# Mutating a minibinder against a Deinococcus PadR family regulator

The starting design was a 75-residue, three-helix minibinder, modelled with its first helix lying against a PadR family transcriptional regulator from Deinococcus.

Target sequence: MNTREQLRLLILAVLERQPEHGYAIAQAIKARSDGLLNAREGTLYPALHALEAEGMVESHEHEIGGRVRREYRLTQKGGGALAKSRRQWEQQVRAVGAVIGGRYESQRMAGAGHAGPARRGHGPRQGRHAGPLAGRGSG

Starting binder sequence: SEEEEKIEEALNDLFDLKMFVYATDDPEELKRESKKRIREIREFAKDLNPKVRREIERALEDVEEEVREKARRLR

A model of the two together, with the target as the first chain:
Amino acid sequence: MNTREQLRLLILAVLERQPEHGYAIAQAIKARSDGLLNAREGTLYPALHALEAEGMVESHEHEIGGRVRREYRLTQKGGGALAKSRRQWEQQVRAVGAVIGGRYESQRMAGAGHAGPARRGHGPRQGRHAGPLAGRGSG
Amino acid sequence: SEEEEKIEEALNDLFDLKMFVYATDDPEELKRESKKRIREIREFAKDLNPKVRREIERALEDVEEEVREKARRLR
Repeated sequence: MNTREQLRLLILAVLERQPEHGYAIAQAIKARSDGLLNAREGTLYPALHALEAEGMVESHEHEIGGRVRREYRLTQKGGGALAKSRRQWEQQVRAVGAVIGGRYESQRMAGAGHAGPARRGHGPRQGRHAGPLAGRGSG
Repeated sequence: SEEEEKIEEALNDLFDLKMFVYATDDPEELKRESKKRIREIREFAKDLNPKVRREIERALEDVEEEVREKARRLR
């Protein structure tokens, strides 16, 4: 998976949990990856623009405190694309692990659901541990 | 806090402005709408902590320069 495809997948995964303003998407990627992944503005804008043009996300302007803010949300089409891309990623991880002989275990010790540590800035955003990978090892 | 929420609002407005500048291919619309949004963000930020306001003002100046550069490329 190249860097562009990776960023698109990350954006969709953030929006799967809840709609977000554009700045918050970048912050969520960084927080959920413990700072290892950064959605730089120079790459994030093209990715969001392309996802919207493809119908994978949509944005709406709404008024908060007399100001207009743009919020992005995942479409049904985007949800389907995310699920497919997540499965393909899991297959690639398994395939690479088989070739290089490392231990890429399919078992996850993390909790179920969407639990995650980076939700302290917004109340009910917990649930960062919903790992579809949990089913992969038992297959 | 209320101040932190206003700072976050300004940062989101800056993000939206930069996204607009990126996505807009009409030089007249780019210049007109960017100027309007820059003015609005500047006004919103005037009551924020002076250090934060200065940082936002620098970011808006950078956007003004980017708008000029992009508008030149589009003509």

Binder L11 and N12 rested on target Y23, with N12 also reaching R69. Binder F15 sat among target G22, Y23, L44, Y45 and L48, while binder M19 and Y22 lay around target Y45 and H49. Salt bridges joined binder D13 to target R67 and binder K18 to target E41.

Each round mutated the best design so far, called the template, and was compared with it. All structures and binding effects described here were computed, not measured.

1. With F to R at position 44, the predicted interaction with the target was preserved. Binder F44, on the second helix, had no persistent contact, whereas the arginine lay against target R67. Repulsion between the positive charges may have cancelled any gain from packing. The template kept F44.

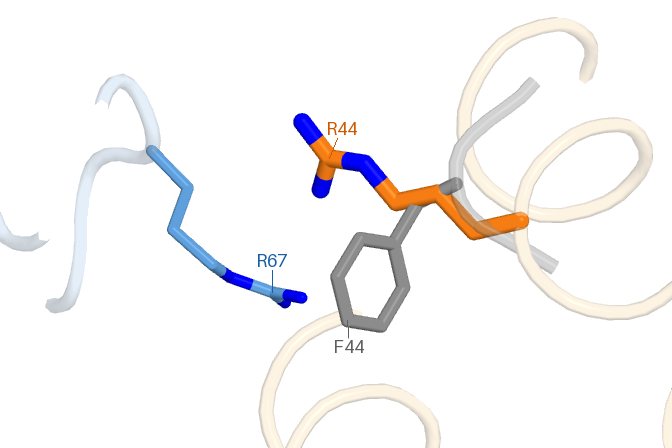
F to R at position 44 beside target R67, with the old side chain in gray, the new one in orange and target residues in blue. The close-ups each come from a single predicted structure, whose polar contacts are dashed; the description keeps to bonds found in a majority of the models.

2. Computationally, the binder carrying E to D at position 8 and D to E at position 16 bound less favorably than the template. Binder E8 had lacked a stable contact, and D16 had only grazed target R69 and R70. The variant could not be placed reliably and was dropped. Both mutations conserved charge, so side-chain length may have mattered at either position.

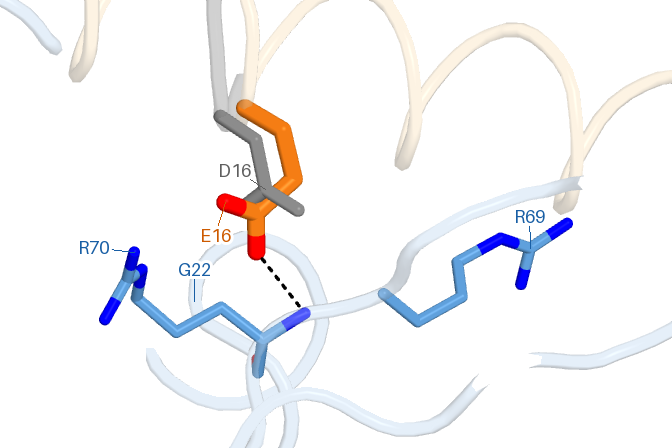
D to E at position 16, with target G22, R69 and R70.

3. After N to Q at position 12, the predicted affinity was higher. The glutamine retained the packing against target Y23 and R69 and added a hydrogen bond to R69. Its extra methylene probably brought the amide within reach of that partner. This variant became the template.

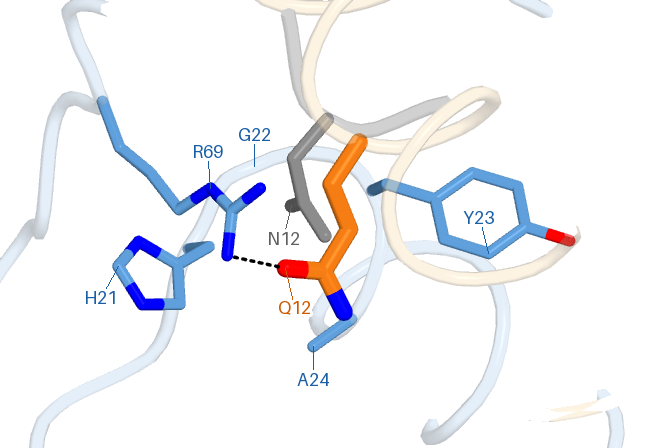
N to Q at position 12, with target Y23, its neighbors and R69.

4. For the variant with D to P at position 16 and K to Y at position 18, the computed affinity declined sharply. In the template, D16 hydrogen-bonded to the backbone of target R70, and K18 paired with target E41. No dependable binding arrangement emerged, and the variant was discarded. Proline can distort a helix and tyrosine lacks lysine's charge, so either could have been responsible.

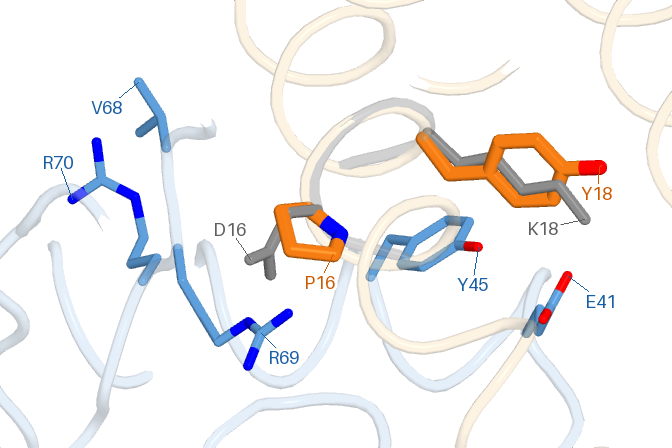
D to P at position 16 and K to Y at position 18, overlaid on the template's pose, with target E41, Y45, R69 and R70.

5. With E to A at position 55, the modelled interaction was weakened. Neither side chain, on the binder's third helix, held a contact with the target, yet the binder shifted position. The contacts did not explain the loss, and E55 stayed.

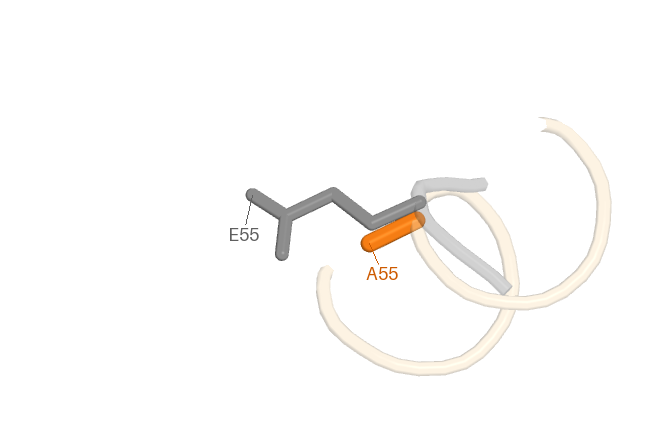
E to A at position 55, with no target residue near enough to draw.

6. The binder carrying D to E at position 13 was predicted to bind less favorably than the template. Both acids formed salt bridges with target R67 and R69, and glutamate also packed against R69. No lost contact accounted for the result, though the longer chain may have been costlier to hold in place. D13 was retained.

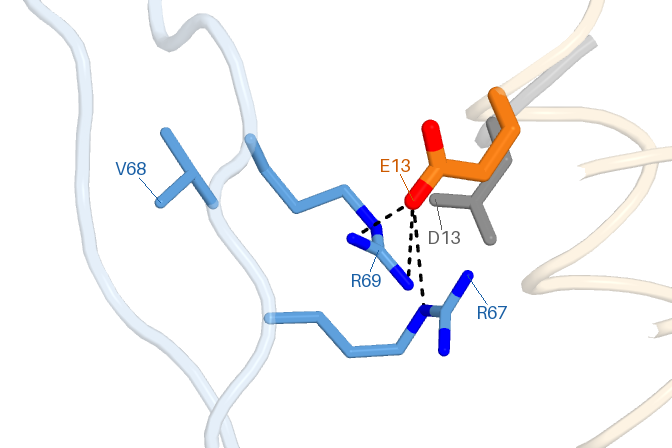
D to E at position 13, with target R67, V68 and R69.

7. After E to D at position 8, F to I at position 15 and M to Y at position 19, the computed affinity was much lower. Binder E8 had only brushed target Y23, but F15 had filled the space around target Y23, L44 and Y45, and M19 had covered target Y45 and H49. The variant's placement was uncertain. A smaller, branched isoleucine or a bulky tyrosine could have spoiled the fit, but their effects were not separated. The template was unchanged.

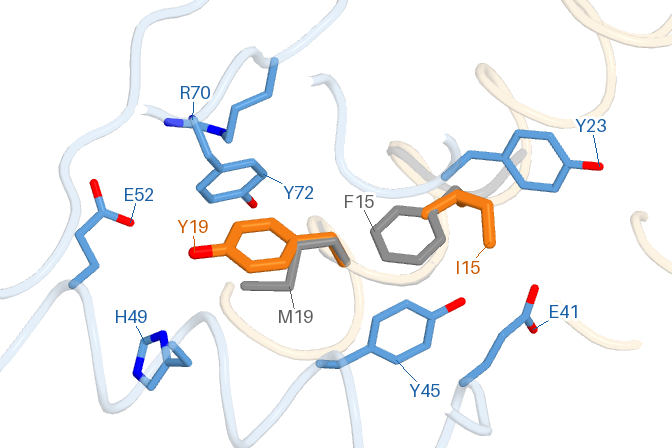
F to I at position 15 and M to Y at position 19, overlaid on the template's pose, with target residues including Y23, Y45 and H49.

8. For the variant with E to A at position 40, the predicted affinity improved greatly. Both side chains only skimmed target G66 and R67, but elsewhere binder E9 gained a salt bridge with target R69. The small, helix-favoring alanine may have let the binder settle better against this part of the target. A40 was carried forward.

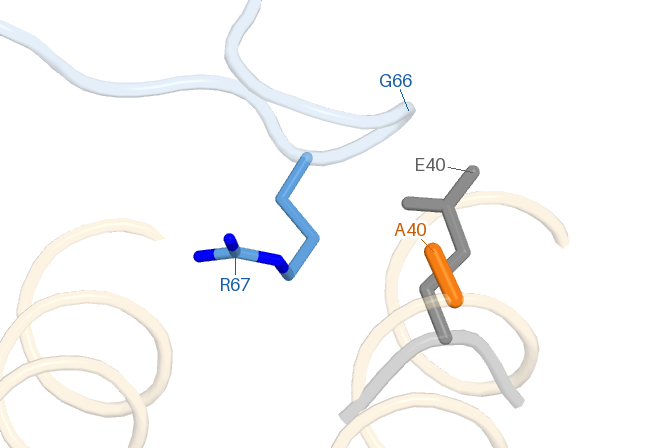
E to A at position 40, with target G66 and R67.

9. With L to I at position 11, Y to K at position 22 and F to Y at position 44, the modelled interaction was greatly weakened. Binder positions 11 and 44 kept their partners, but K22 lay against target E41 and Y45, leaving P46 and H49, which the tyrosine had covered. Despite some new contacts elsewhere, binder F15 and K18 both lost their packing on target Y45. Removal of the ring was a plausible cause, though not an isolated one. None of the mutations was kept.

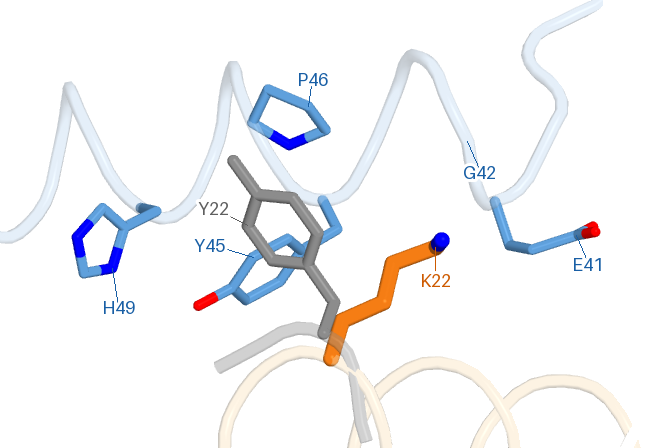
Y to K at position 22, with target E41, Y45, P46 and H49.

10. Computationally, the binder carrying F to W at position 15 bound far less favorably than the template. Tryptophan reached target A26 and E41 and made a backbone hydrogen bond to Y45, but gave up G22 and L48. The larger ring probably could not sit as phenylalanine had, and the new contacts did not compensate. F15 remained.

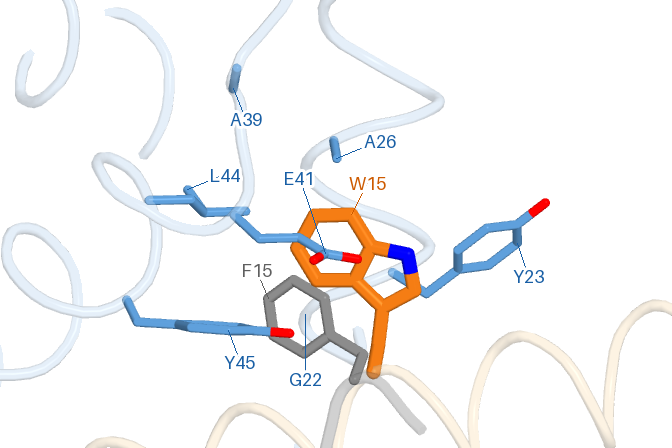
F to W at position 15, with target G22, Y23, A26, E41, L44 and Y45.

11. After E to Q at position 9 and K to E at position 18, the expected affinity was much lower. Binder position 9 exchanged salt bridges with target R67 and R69 for a hydrogen bond to R67. Binder E18 still touched target Y45 but could not pair with the acidic E41. Both mutations removed complementary charges, so both may have contributed, and neither was adopted.

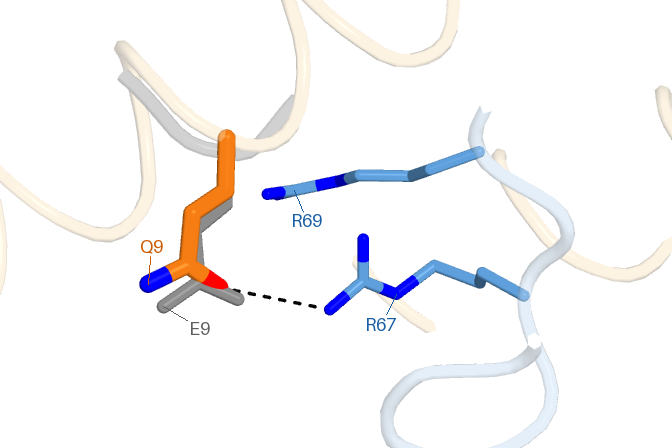
E to Q at position 9, with target R67 and R69.

12. For the variant with Y to S at position 22, R to F at position 37 and F to Y at position 44, the predicted affinity declined steeply. In the template, Y22 covered target Y45, P46 and H49, R37 paired with target E61, and F44 leaned on target R67. The variant gave no trustworthy complex and was set aside. Losing the ring at 22 or the charge at 37 could have explained the decline.

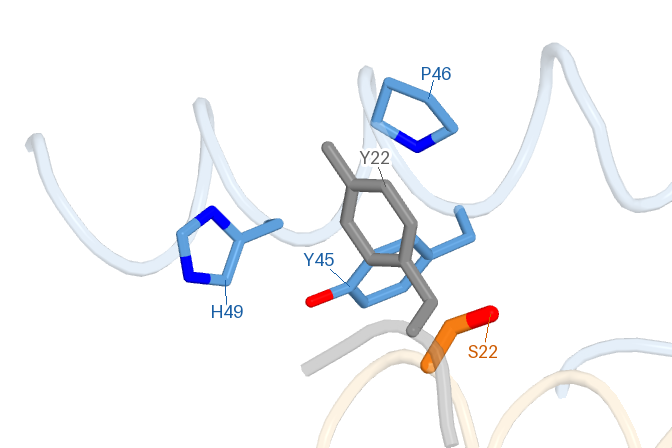
Y to S at position 22, with target Y45, P46 and H49.

13. With Y to F at position 22, A to R at position 23 and K to R at position 36, the predicted interaction was strengthened. Binder F22 kept the tyrosine's contacts, suggesting that the hydroxyl was dispensable. Where A23 had scarcely reached target H49, R23 formed a salt bridge with target E52, although it also lay against the like-charged R70. Binder R36 paired with target E63, whereas the lysine had no regular partner. The new pairs may have outweighed the loss of binder E9's salt bridge to target R69 and binder F15's contact with target L48. All three mutations entered the template.

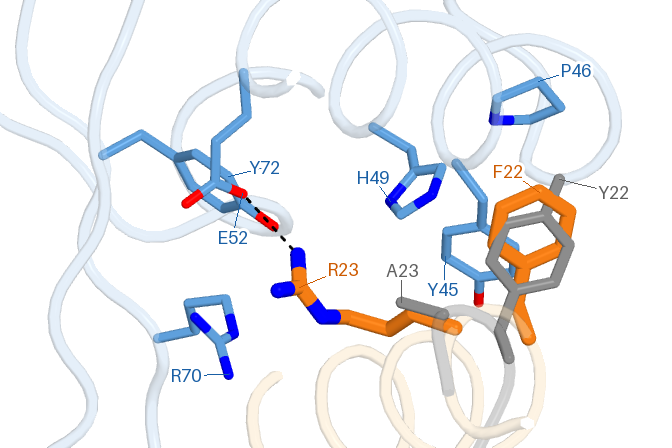
Y to F at position 22 and A to R at position 23, with target Y45, P46, H49, E52 and R70.

14. The binder carrying L to K at position 11 and R to Q at position 75 was computed to bind more favorably than the template. Lysine packed against target Y23 as leucine had, and binder position 75 had no lasting contact in either form. Binder E9 lost a backbone hydrogen bond to target R69. These contacts left the gain unexplained, and both mutations were carried forward.

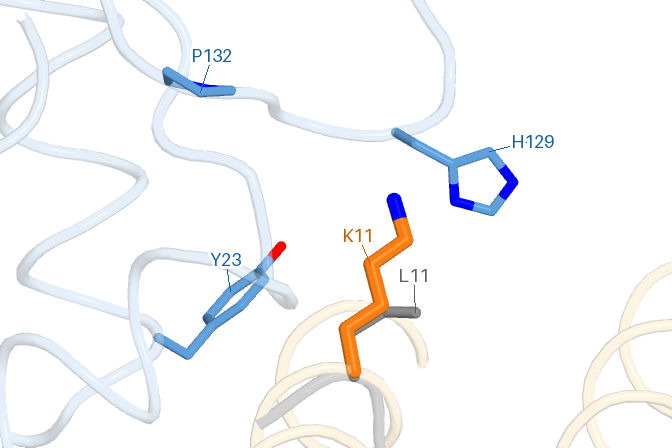
L to K at position 11, with target Y23, H129 and P132.

15. After N to S at position 49, the predicted affinity was about the same. This binder loop position stayed out of the interface. Binder E9 recovered its backbone hydrogen bond to target R69 without evident benefit, and the template kept N49.

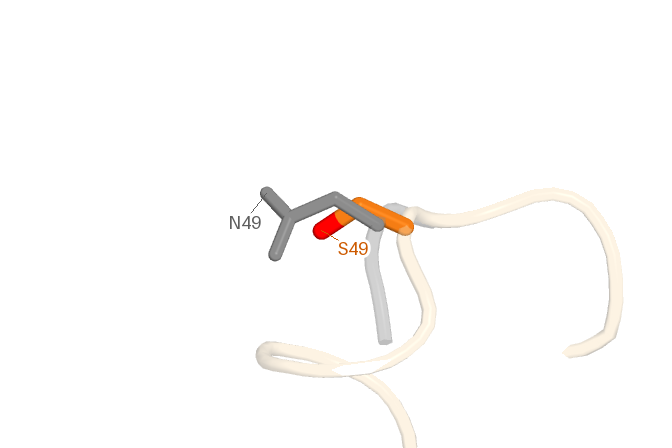
N to S at position 49, with no target residue close enough to show.

16. For the variant with V to I at position 63, the computed affinity held roughly steady. Neither side chain engaged the target, and the binder's third helix apparently tolerated the extra carbon. The template was left as it was.

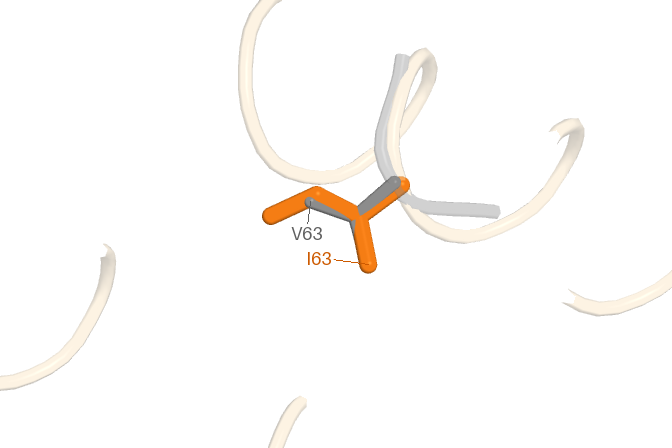
V to I at position 63, with no target residue within drawing range.

17. With D to E at positions 25 and 62, the modelled interaction was essentially preserved. These binder positions, in a loop and the third helix, kept their charge and made no sustained target contact before or after. The mutations were not retained.

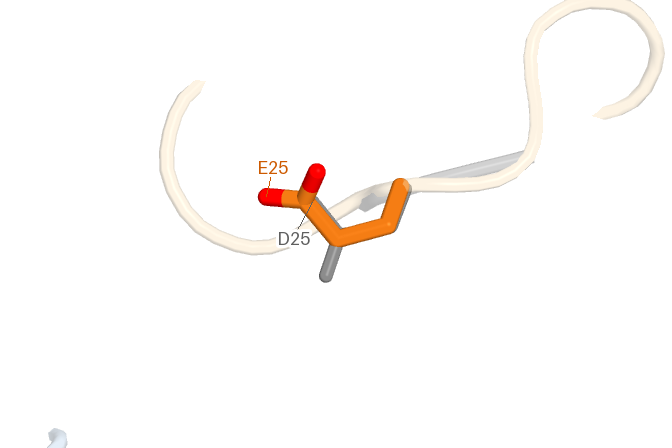
D to E at position 25, with no target residue near enough to appear.

18. Computationally, the binder carrying E to R at position 5 and D to E at position 62 bound comparably to the template. Neither position touched the target consistently in either design, which probably explained why even a charge reversal mattered little. The template stood.

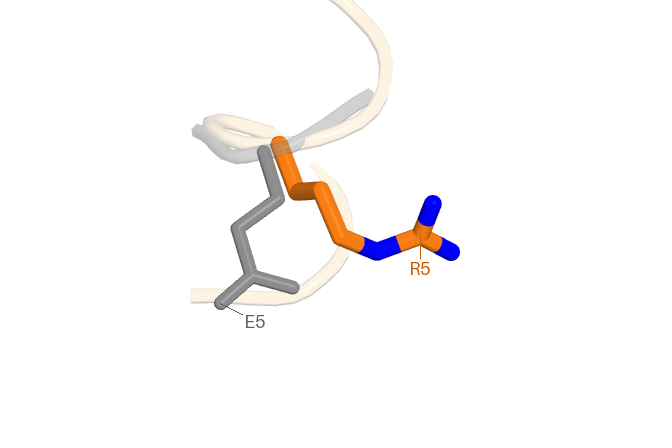
E to R at position 5, with no target residue close enough to include.

The best design was the one from round 14, predicted to bind far better than the start. It carried Q12 from round 3, A40 from round 8, F22, R23 and R36 from round 13, and K11 and Q75 from round 14. Its interface was modelled with confidence.

Final binder sequence: SEEEEKIEEAKQDLFDLKMFVFRTDDPEELKRESKRRIRAIREFAKDLNPKVRREIERALEDVEEEVREKARRLQ

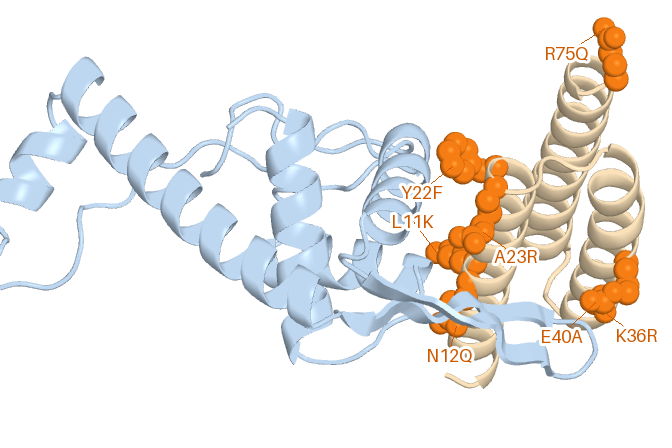
The final complex, with the target in pale blue, the binder in pale orange and side chains that differ from the start as orange spheres.

Against this target, the predictions favored a helix with well-fitted nonpolar side chains: F15 between target Y23, L44 and Y45, M19 over target Y45 and H49, and an aromatic ring at binder position 22 over target Y45, P46 and H49. Binder position 11 could meet target Y23 with lysine as well as leucine.

Around that patch, they favored complementary charges and hydrogen bonds. Binder E9, D13 and D16 faced the target strand bearing R67, R69 and R70, with glutamine preferred to asparagine at binder position 12. Binder K18, R23, R36 and R37 paired with target E41, E52, E63 and E61, respectively. Beside target G66, alanine was strongly preferred to glutamate at binder position 40. The preferences at binder positions 12, 13, 15 and 40 rested on single mutations, while the others were inferred from contacts and combined changes.

The predictions disfavored enlarging binder F15 to tryptophan, lengthening D13, and combinations that put proline in the first helix, removed the ring at position 22 or took the charge from positions 9, 18 or 37. Mutations confined to positions outside the interface mostly made little difference, although alanine at position 55 showed that they could still carry a predicted cost.